User: The most distinctive residue of this site is a phenylalanine near the target's N-terminus, which offers an aromatic ring beside a β-strand and a helix. The target is a SAM-dependent methyltransferase from Actinomycetes, and the design is a 71-residue minibinder.

Target: MDFDRPVALIMHAVLDFLPDHTNPYGIVSRLLEPLAPGSYLSLTHCTSDFAPEAWGAVIDTYERRGIQAQARTKTEVLRFFRGLELVDPGLVVAHRWRPEPASGPSLVTDTQVSMYAGLARRSAGRERAGMGA

Starting binder: DVYMKFEISLYPLFEEALSSGNFDDAERFAKLILDLFEEVFENREYKVKSDFKYDKNNGTFKITFYVYKKN

Structure prediction before any mutation:
Amino acid sequence: MDFDRPVALIMHAVLDFLPDHTNPYGIVSRLLEPLAPGSYLSLTHCTSDFAPEAWGAVIDTYERRGIQAQARTKTEVLRFFRGLELVDPGLVVAHRWRPEPASGPSLVTDTQVSMYAGLARRSAGRERAGMGA
Amino acid sequence: DVYMKFEISLYPLFEEALSSGNFDDAERFAKLILDLFEEVFENREYKVKSDFKYDKNNGTFKITFYVYKKN
Repeated sequence: MDFDRPVALIMHAVLDFLPDHTNPYGIVSRLLEPLAPGSYLSLTHCTSDFAPEAWGAVIDTYERRGIQAQARTKTEVLRFFRGLELVDPGLVVAHRWRPEPASGPSLVTDTQVSMYAGLARRSAGRERAGMGA
Repeated sequence: DVYMKFEISLYPLFEEALSSGNFDDAERFAKLILDLFEEVFENREYKVKSDFKYDKNNGTFKITFYVYKKN
């Protein structure tokens, strides 16, 4: 593999198991650093935004099994994409991310999914305010 | 013991990426991921093992992590 050419880094349901004290934002930044401009970050992340008490119970269940986990708000998940260009439609609940037009029943709710999905691109030479490149 | 399994994948965005058969950069990247995740999981309670696999049919690299609780 040649890091002079763009790749897509896929992290689906991974960061959920990296609580804040493990510095997951720093981990993602370090993984993106060697990748060429034009590379993408794709991730999913569970959220407590829609059912905070139910997700508290889910996290407690993991912790009783000895597994640290953390649900994150939309704002907290967006931070993983800092300095990157989000691809339309941006960060949305996973069933809303470019669904197939001929999908079956559309009655899946945000609460039932409770997971954000997003895709973002690393731009060559373009800087965002306050981020640097 | 608690067993967890999760994957991180790399997809080349151009068809010629894999024709060389040289995987040194992908292997170095897999080690970086492993080292970072071992810092998180491998403590008094956990052991981490990883597997790095190239899927020639899809042209993708997959790093699979297995997390075990120490006895």

How do they fit together?

Reply: Nothing here has been made or measured, so all structures and binding effects are predictions. The binder's first strand pairs with the target's strand through backbone hydrogen bonds to A8 and I10. Its second helix lies across the target's F3, L18, L31 and neighbouring residues. This design is the initial template, meaning the best so far, against which each variant is compared.

User: What does F6Y do in the binder's first strand?

Reply: Predicted affinity is essentially unchanged. F6 rests on the target's V14, whereas tyrosine reaches F17 and L18 and hydrogen-bonds to F17's backbone. The binder's A26 also leaves the target's M1, so gains and losses may cancel. The template keeps F6.

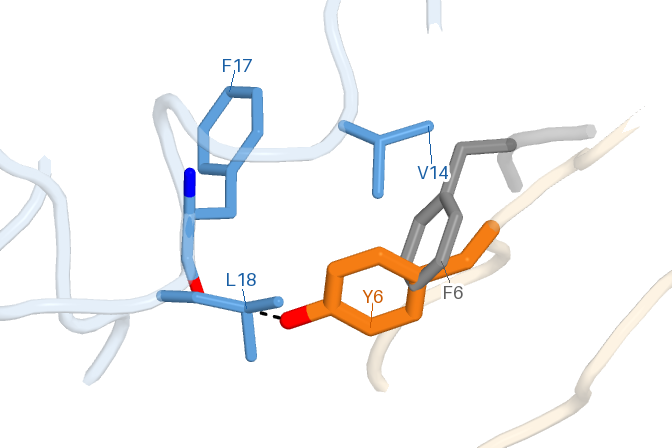
F6Y near the target's V14, F17 and L18, with the old side chain gray, the new one orange and target residues blue. The close-ups each come from a single predicted structure, whose polar contacts are dashed; the text goes by what most predictions agree on, which may be fewer bonds.

User: And L13Y, in the loop after that strand?

Reply: The variant is predicted to bind worse. L13 nestles among the target's P6, V7 and Y40, with a backbone hydrogen bond to P6. Tyrosine yields no reliable placement of the binder, perhaps because its ring is too long for this spot.

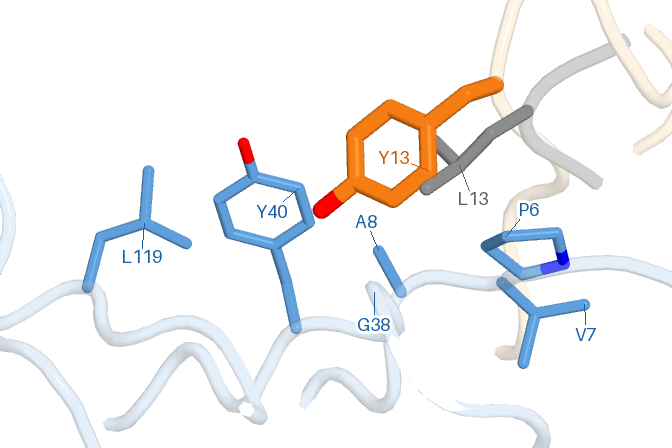
L13Y with the target's P6, V7, A8 and Y40.

User: What about I8Y, L10K and F29N together?

Reply: The modelled interaction gets much weaker, and the binding position becomes uncertain. The original side chains cover greasy target surfaces: I8 on M11 and V14, L10 on M1 and L9, and F29 on F3, L9, L31, P34 and L35. All the replacements are more polar, but their effects cannot be separated here.

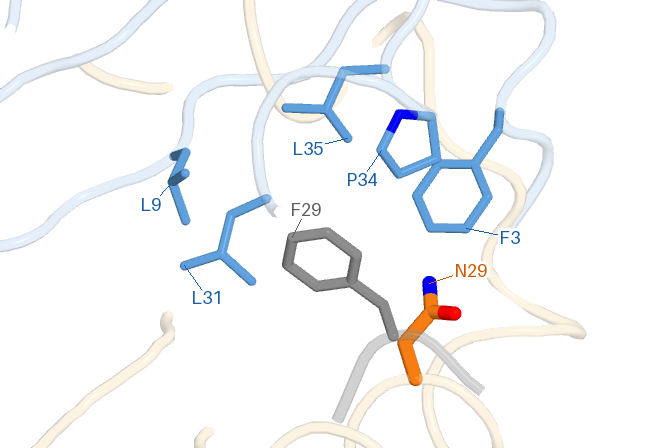
F29N, overlaid on the template's pose, by the target's F3, L9, L31, P34 and L35.

User: What does L10K do alone?

Reply: Predicted affinity decreases sharply, again without a dependable pose. Lysine probably puts a charge against the target's nonpolar M1 and L9, where leucine fits comfortably. This swap could suffice to explain the previous result.

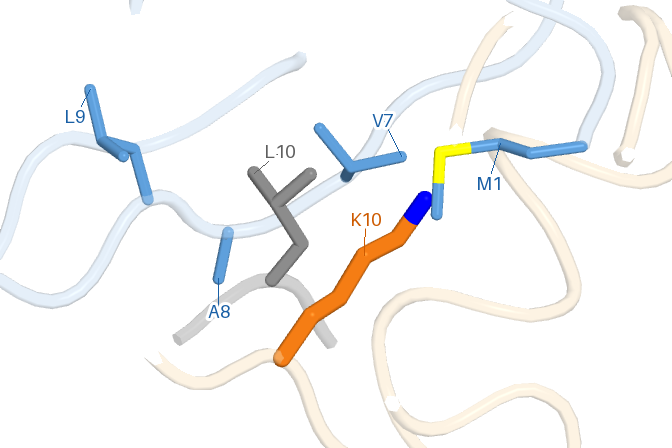
L10K, overlaid on the template's pose, by the target's M1, V7, A8 and L9.

User: How do F14L, F37Y and Y46E fare?

Reply: They are predicted to destabilize the complex. In the template, F14 lies on the target's R5 and P6, F37 meets L18, and Y46 only grazes G66. The variant's pose is too uncertain to show which swap matters.

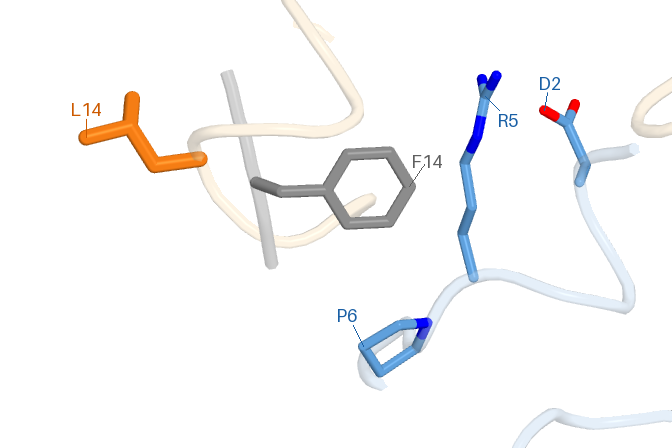
F14L beside the target's D2, R5 and P6.

User: And F41T, in the binder's second helix?

Reply: The modelled interaction gets weaker, with no clear docking position. F41 covers the target's L18, and small, polar threonine probably cannot replace that cover.

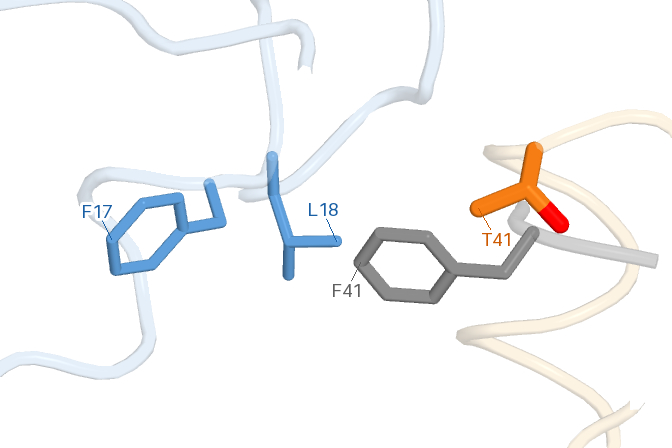
F41T, overlaid on the template's pose, near the target's F17 and L18.

User: What happens with L36F?

Reply: Predicted affinity decreases. L36 sits against R30 and L31 of a target helix. A rigid ring may crowd the two helices, though the variant has no trustworthy pose to confirm it.

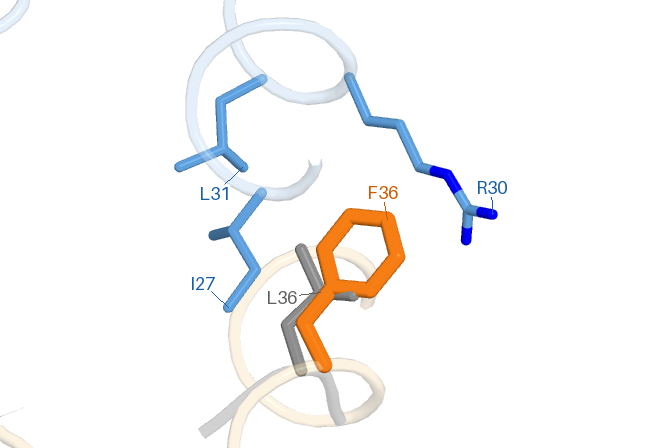
L36F facing the target's I27, R30 and L31.

User: How about E7L, L13H and F29M?

Reply: This combination is predicted to bind worse and cannot be placed with confidence. E7 only brushes the target's I10 and V14, so the likelier causes are a polar ring near the target's P6 or the loss of the aromatic ring against its F3.

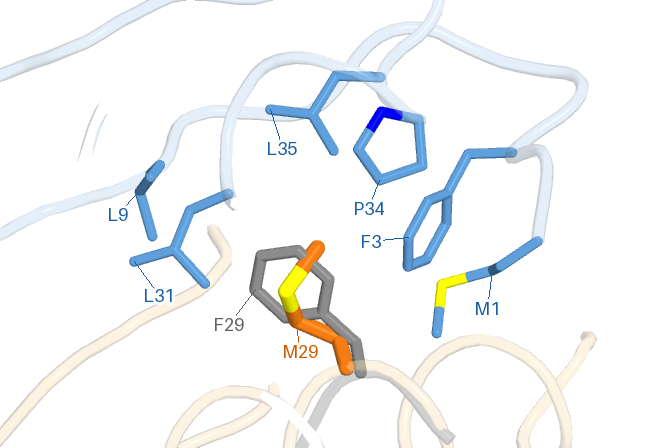
F29M among the target's M1, F3, L9, L31, P34 and L35.

User: What does F29A do on its own?

Reply: It is predicted to destabilize the complex, leaving the pose unresolved. A methyl group presumably cannot fill the space that F29 occupies between the target's F3, L9 and L35.

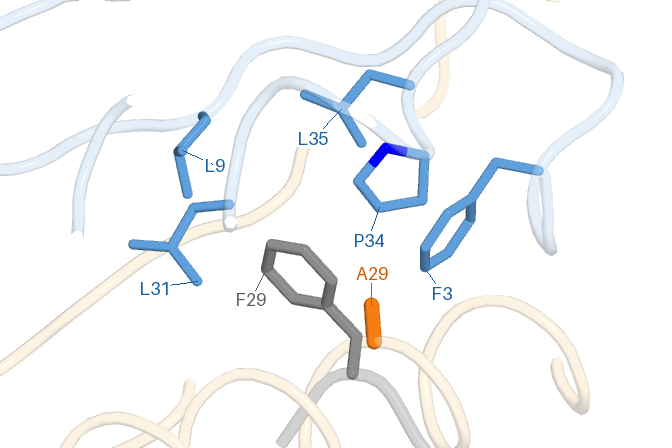
F29A with the target's F3, L9, L31, P34 and L35.

User: And S9K, in the pairing strand?

Reply: The modelled interaction gets stronger, and this variant becomes the template. Like serine, lysine touches the target's I10 and keeps the backbone hydrogen bond to it. Around the target's M1, the binder's R28 moves in while L10, N22 and D25 lose contact. These changes do not clearly explain the gain. Neighbouring strand residues point opposite ways, which may be why lysine suits binder position 9 but not 10.

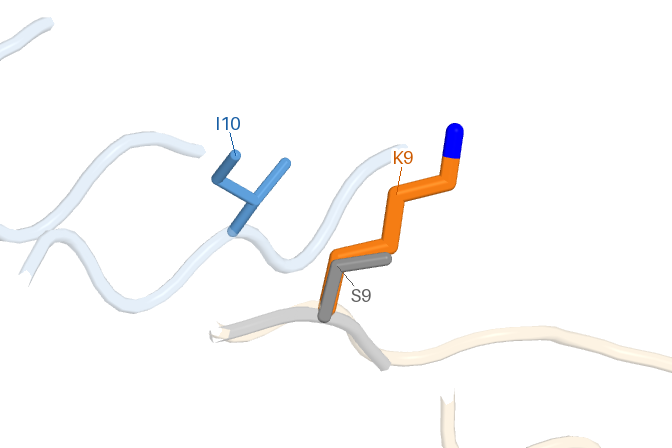
S9K next to the target's I10.

User: What about M4F, F37M and R44Q?

Reply: Together they are predicted to bind far worse, with no credible pose. In the template, M4 contacts the target's F17 and I67, F37 contacts V14 and L18, and R44 has no lasting partner. No single swap can be blamed.

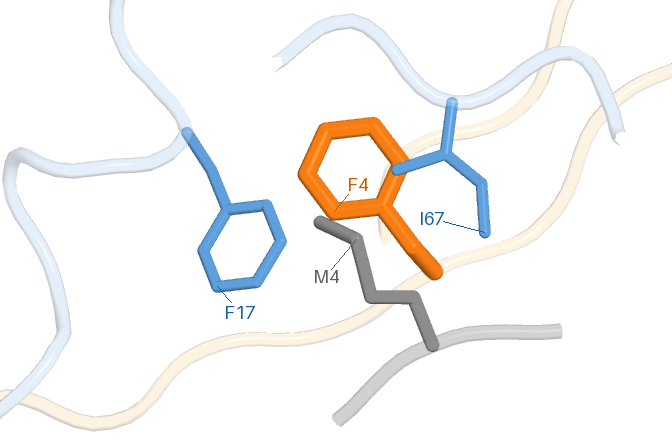
M4F near the target's F17 and I67.

User: How does D25E fare?

Reply: Predicted affinity decreases. Both acids touch the target's F3 from the binder's second helix, so the contacts leave the cost of the extra methylene unexplained.

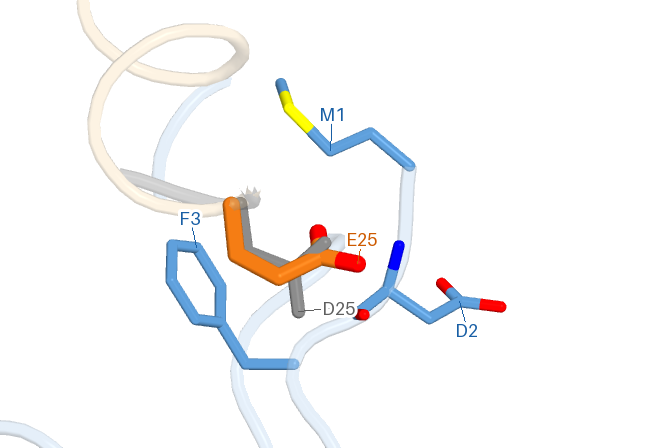
D25E beside the target's M1, D2 and F3.

User: And F14L, A26D and L32F?

Reply: The modelled interaction gets far weaker, and the binder's placement is uncertain. The swaps remove a ring from the target's R5 and P6, add a charge near F3, and put more bulk against L31. Any of these could contribute.

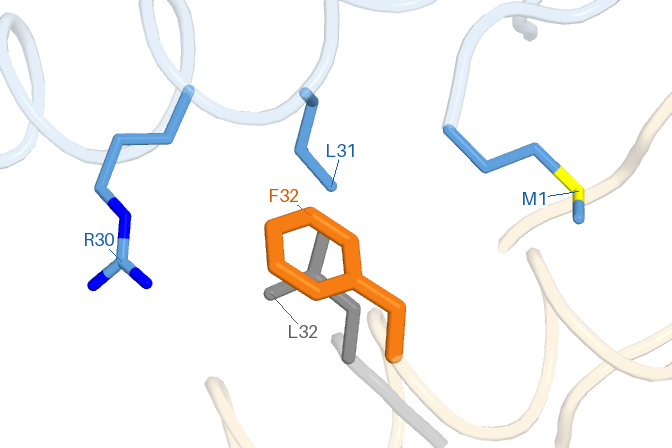
L32F by the target's M1, R30 and L31.

User: What about L10I, L32F and I33V?

Reply: This set is predicted to stabilize the complex and becomes the template. The binder's I10 meets the target's V7 and L9, where leucine met F3 and L9. F32 extends beyond the target's L31 to M1, R30 and P34, while V33 stays on L31. The binder's D25 also gains hydrogen bonds to the backbone of the target's D4 and R5. A larger side chain beside a smaller one may improve the fit, but the credit belongs to the set.

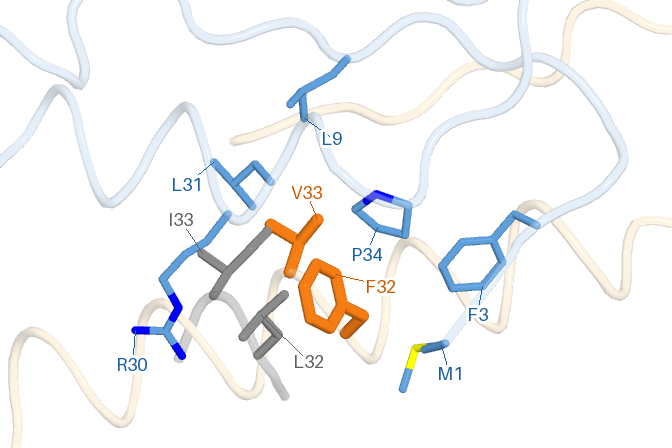
L32F and I33V with the target's M1, F3, L9, R30, L31 and P34.

User: What does F37M do by itself?

Reply: Predicted affinity increases, and the swap joins the template. F37 by now touches the target's M11, V14, I27 and L31, while methionine keeps only I27 and L31. The binder's F29 gains the target's P34 and V40 gains L18, although E39 loses a salt bridge to R30. A flexible side chain may let the helix settle better.

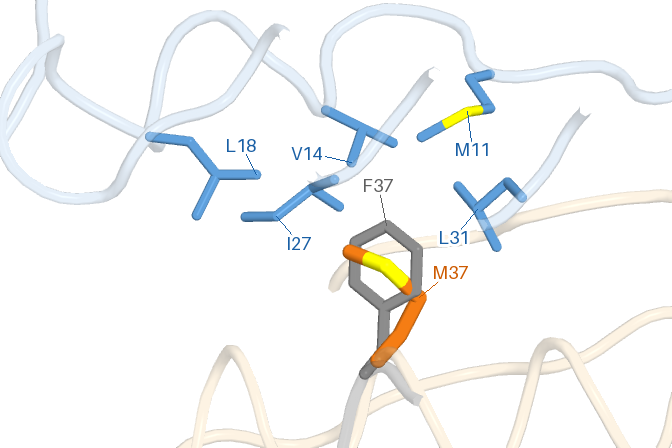
F37M among the target's M11, V14, L18, I27 and L31.

User: And F29L, L36I and F41M?

Reply: They are predicted to destabilize the complex greatly. L29 retains the target's F3, V7 and L35 but loses L9 and P34. I36 keeps leucine's partners, R30 and L31, and M41 scarcely reaches the target's L18. Thinner packing where the rings were is a plausible cause.

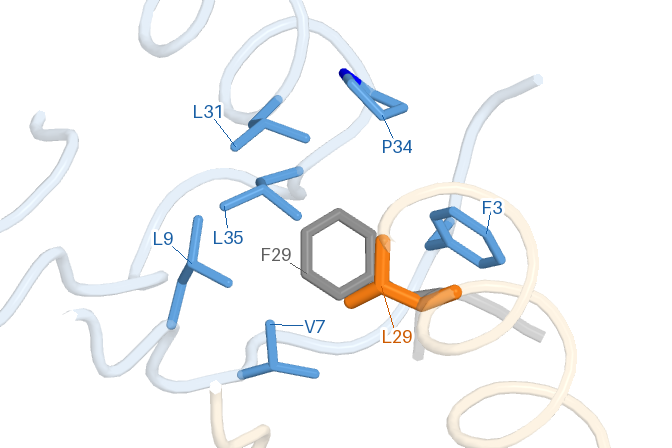
F29L with the target's F3, V7, L9, L31, P34 and L35.

User: How do F14G, E16P and F29Y compare?

Reply: The variant is predicted to bind much worse. G14 gives up the contact with the target's R5, and P16 loses the salt bridge to it. Y29 hydrogen-bonds to the backbone of the target's L31 but leaves V7 and L9. The binder's D25 also loses its hydrogen bonds to the target's backbone. Glycine and proline may additionally disturb the start of the binder's first helix.

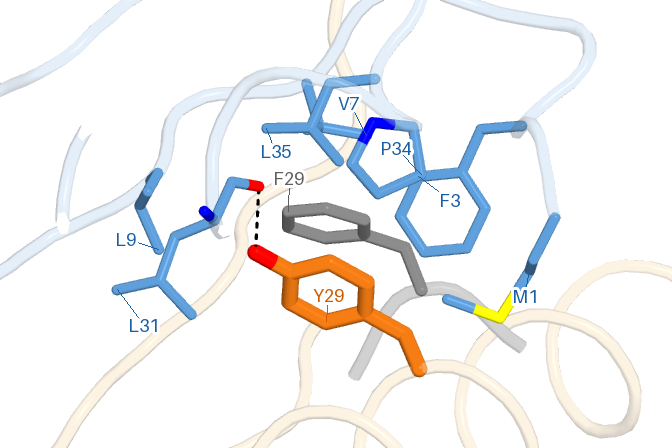
F29Y among the target's M1, F3, V7, L9, L31, P34 and L35.

User: What about I8L, E16Q and F32V?

Reply: Predicted affinity decreases steeply. L8 keeps the target's M11 and adds V14, but neutral Q16 loses the salt bridge to R5, and short V32 no longer reaches L31 or P34. Those losses probably outweigh the added contact.

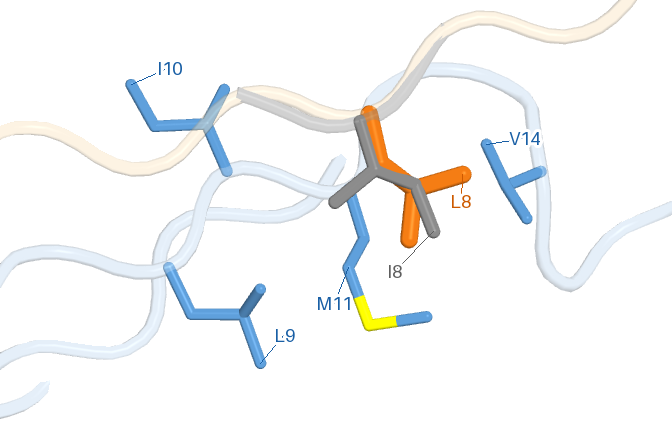
I8L beside the target's L9, I10, M11 and V14.

User: And Y3L, M4F and R44Q?

Reply: The modelled interaction gets stronger, making this the template. L3 rests on the target's I67, which tyrosine only skimmed, and F4 keeps methionine's partners, F17 and I67. Q44, unlike arginine, touches the target's T22 and makes a backbone hydrogen bond with Q68. The binder's Y46 also bonds to Q68's backbone, while M37 loses the target's I27 and L31. M4F and R44Q were part of an earlier losing variant, so their value seems to depend on the surrounding sequence.

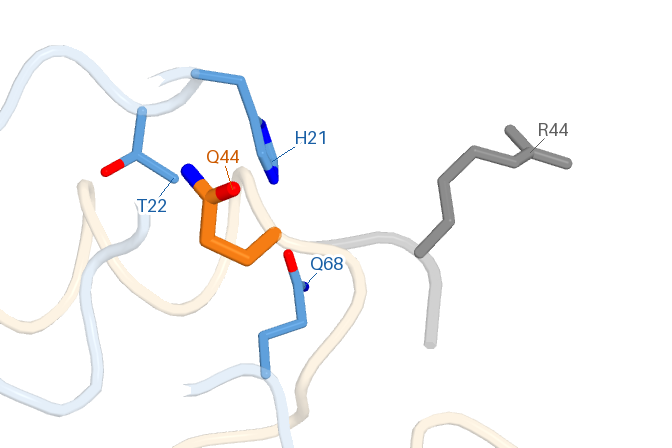
R44Q, with the old binder overlaid on the new pose, near the target's H21, T22 and Q68.

User: Which design is best overall, and what does this target want?

Reply: The best is that last template, which carries Y3L, M4F, S9K, L10I, L32F, I33V, F37M and R44Q. It is predicted to bind far better than the starting design, with a confidently modelled interface.

Final binder: DVLFKFEIKIYPLFEEALSSGNFDDAERFAKFVLDLMEEVFENQEYKVKSDFKYDKNNGTFKITFYVYKKN

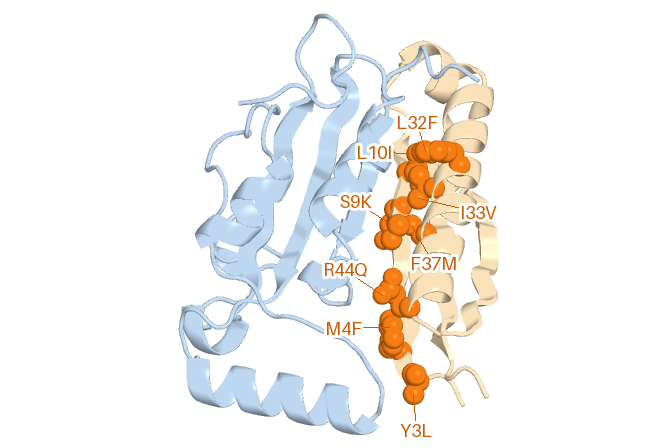
The final complex, with the target pale blue, the binder pale orange and side chains that differ from the start as orange spheres.

The predictions favor a binder strand paired with the target's A8 and I10, supported by hydrophobic packing. Binder position 10 needs a nonpolar side chain against the target's L9, whereas position 9 takes lysine well. L13 suits the space by the target's P6 and Y40. Phenylalanine is favored at binder position 29 against the target's F3, L9 and L35, and at 41 over L18. Leucine is favored at binder position 36, and methionine over phenylalanine at 37.

With support only from combined swaps, the predictions also favor the binder's F32 and V33 on the target's L31, F14 and E16 on R5, L3 and F4 on I67, and Q44 by Q68. They argue against a charge at binder position 10, bulkier rings at 13 or 36, small side chains at 29 or 41, and lengthening the binder's D25 to glutamate.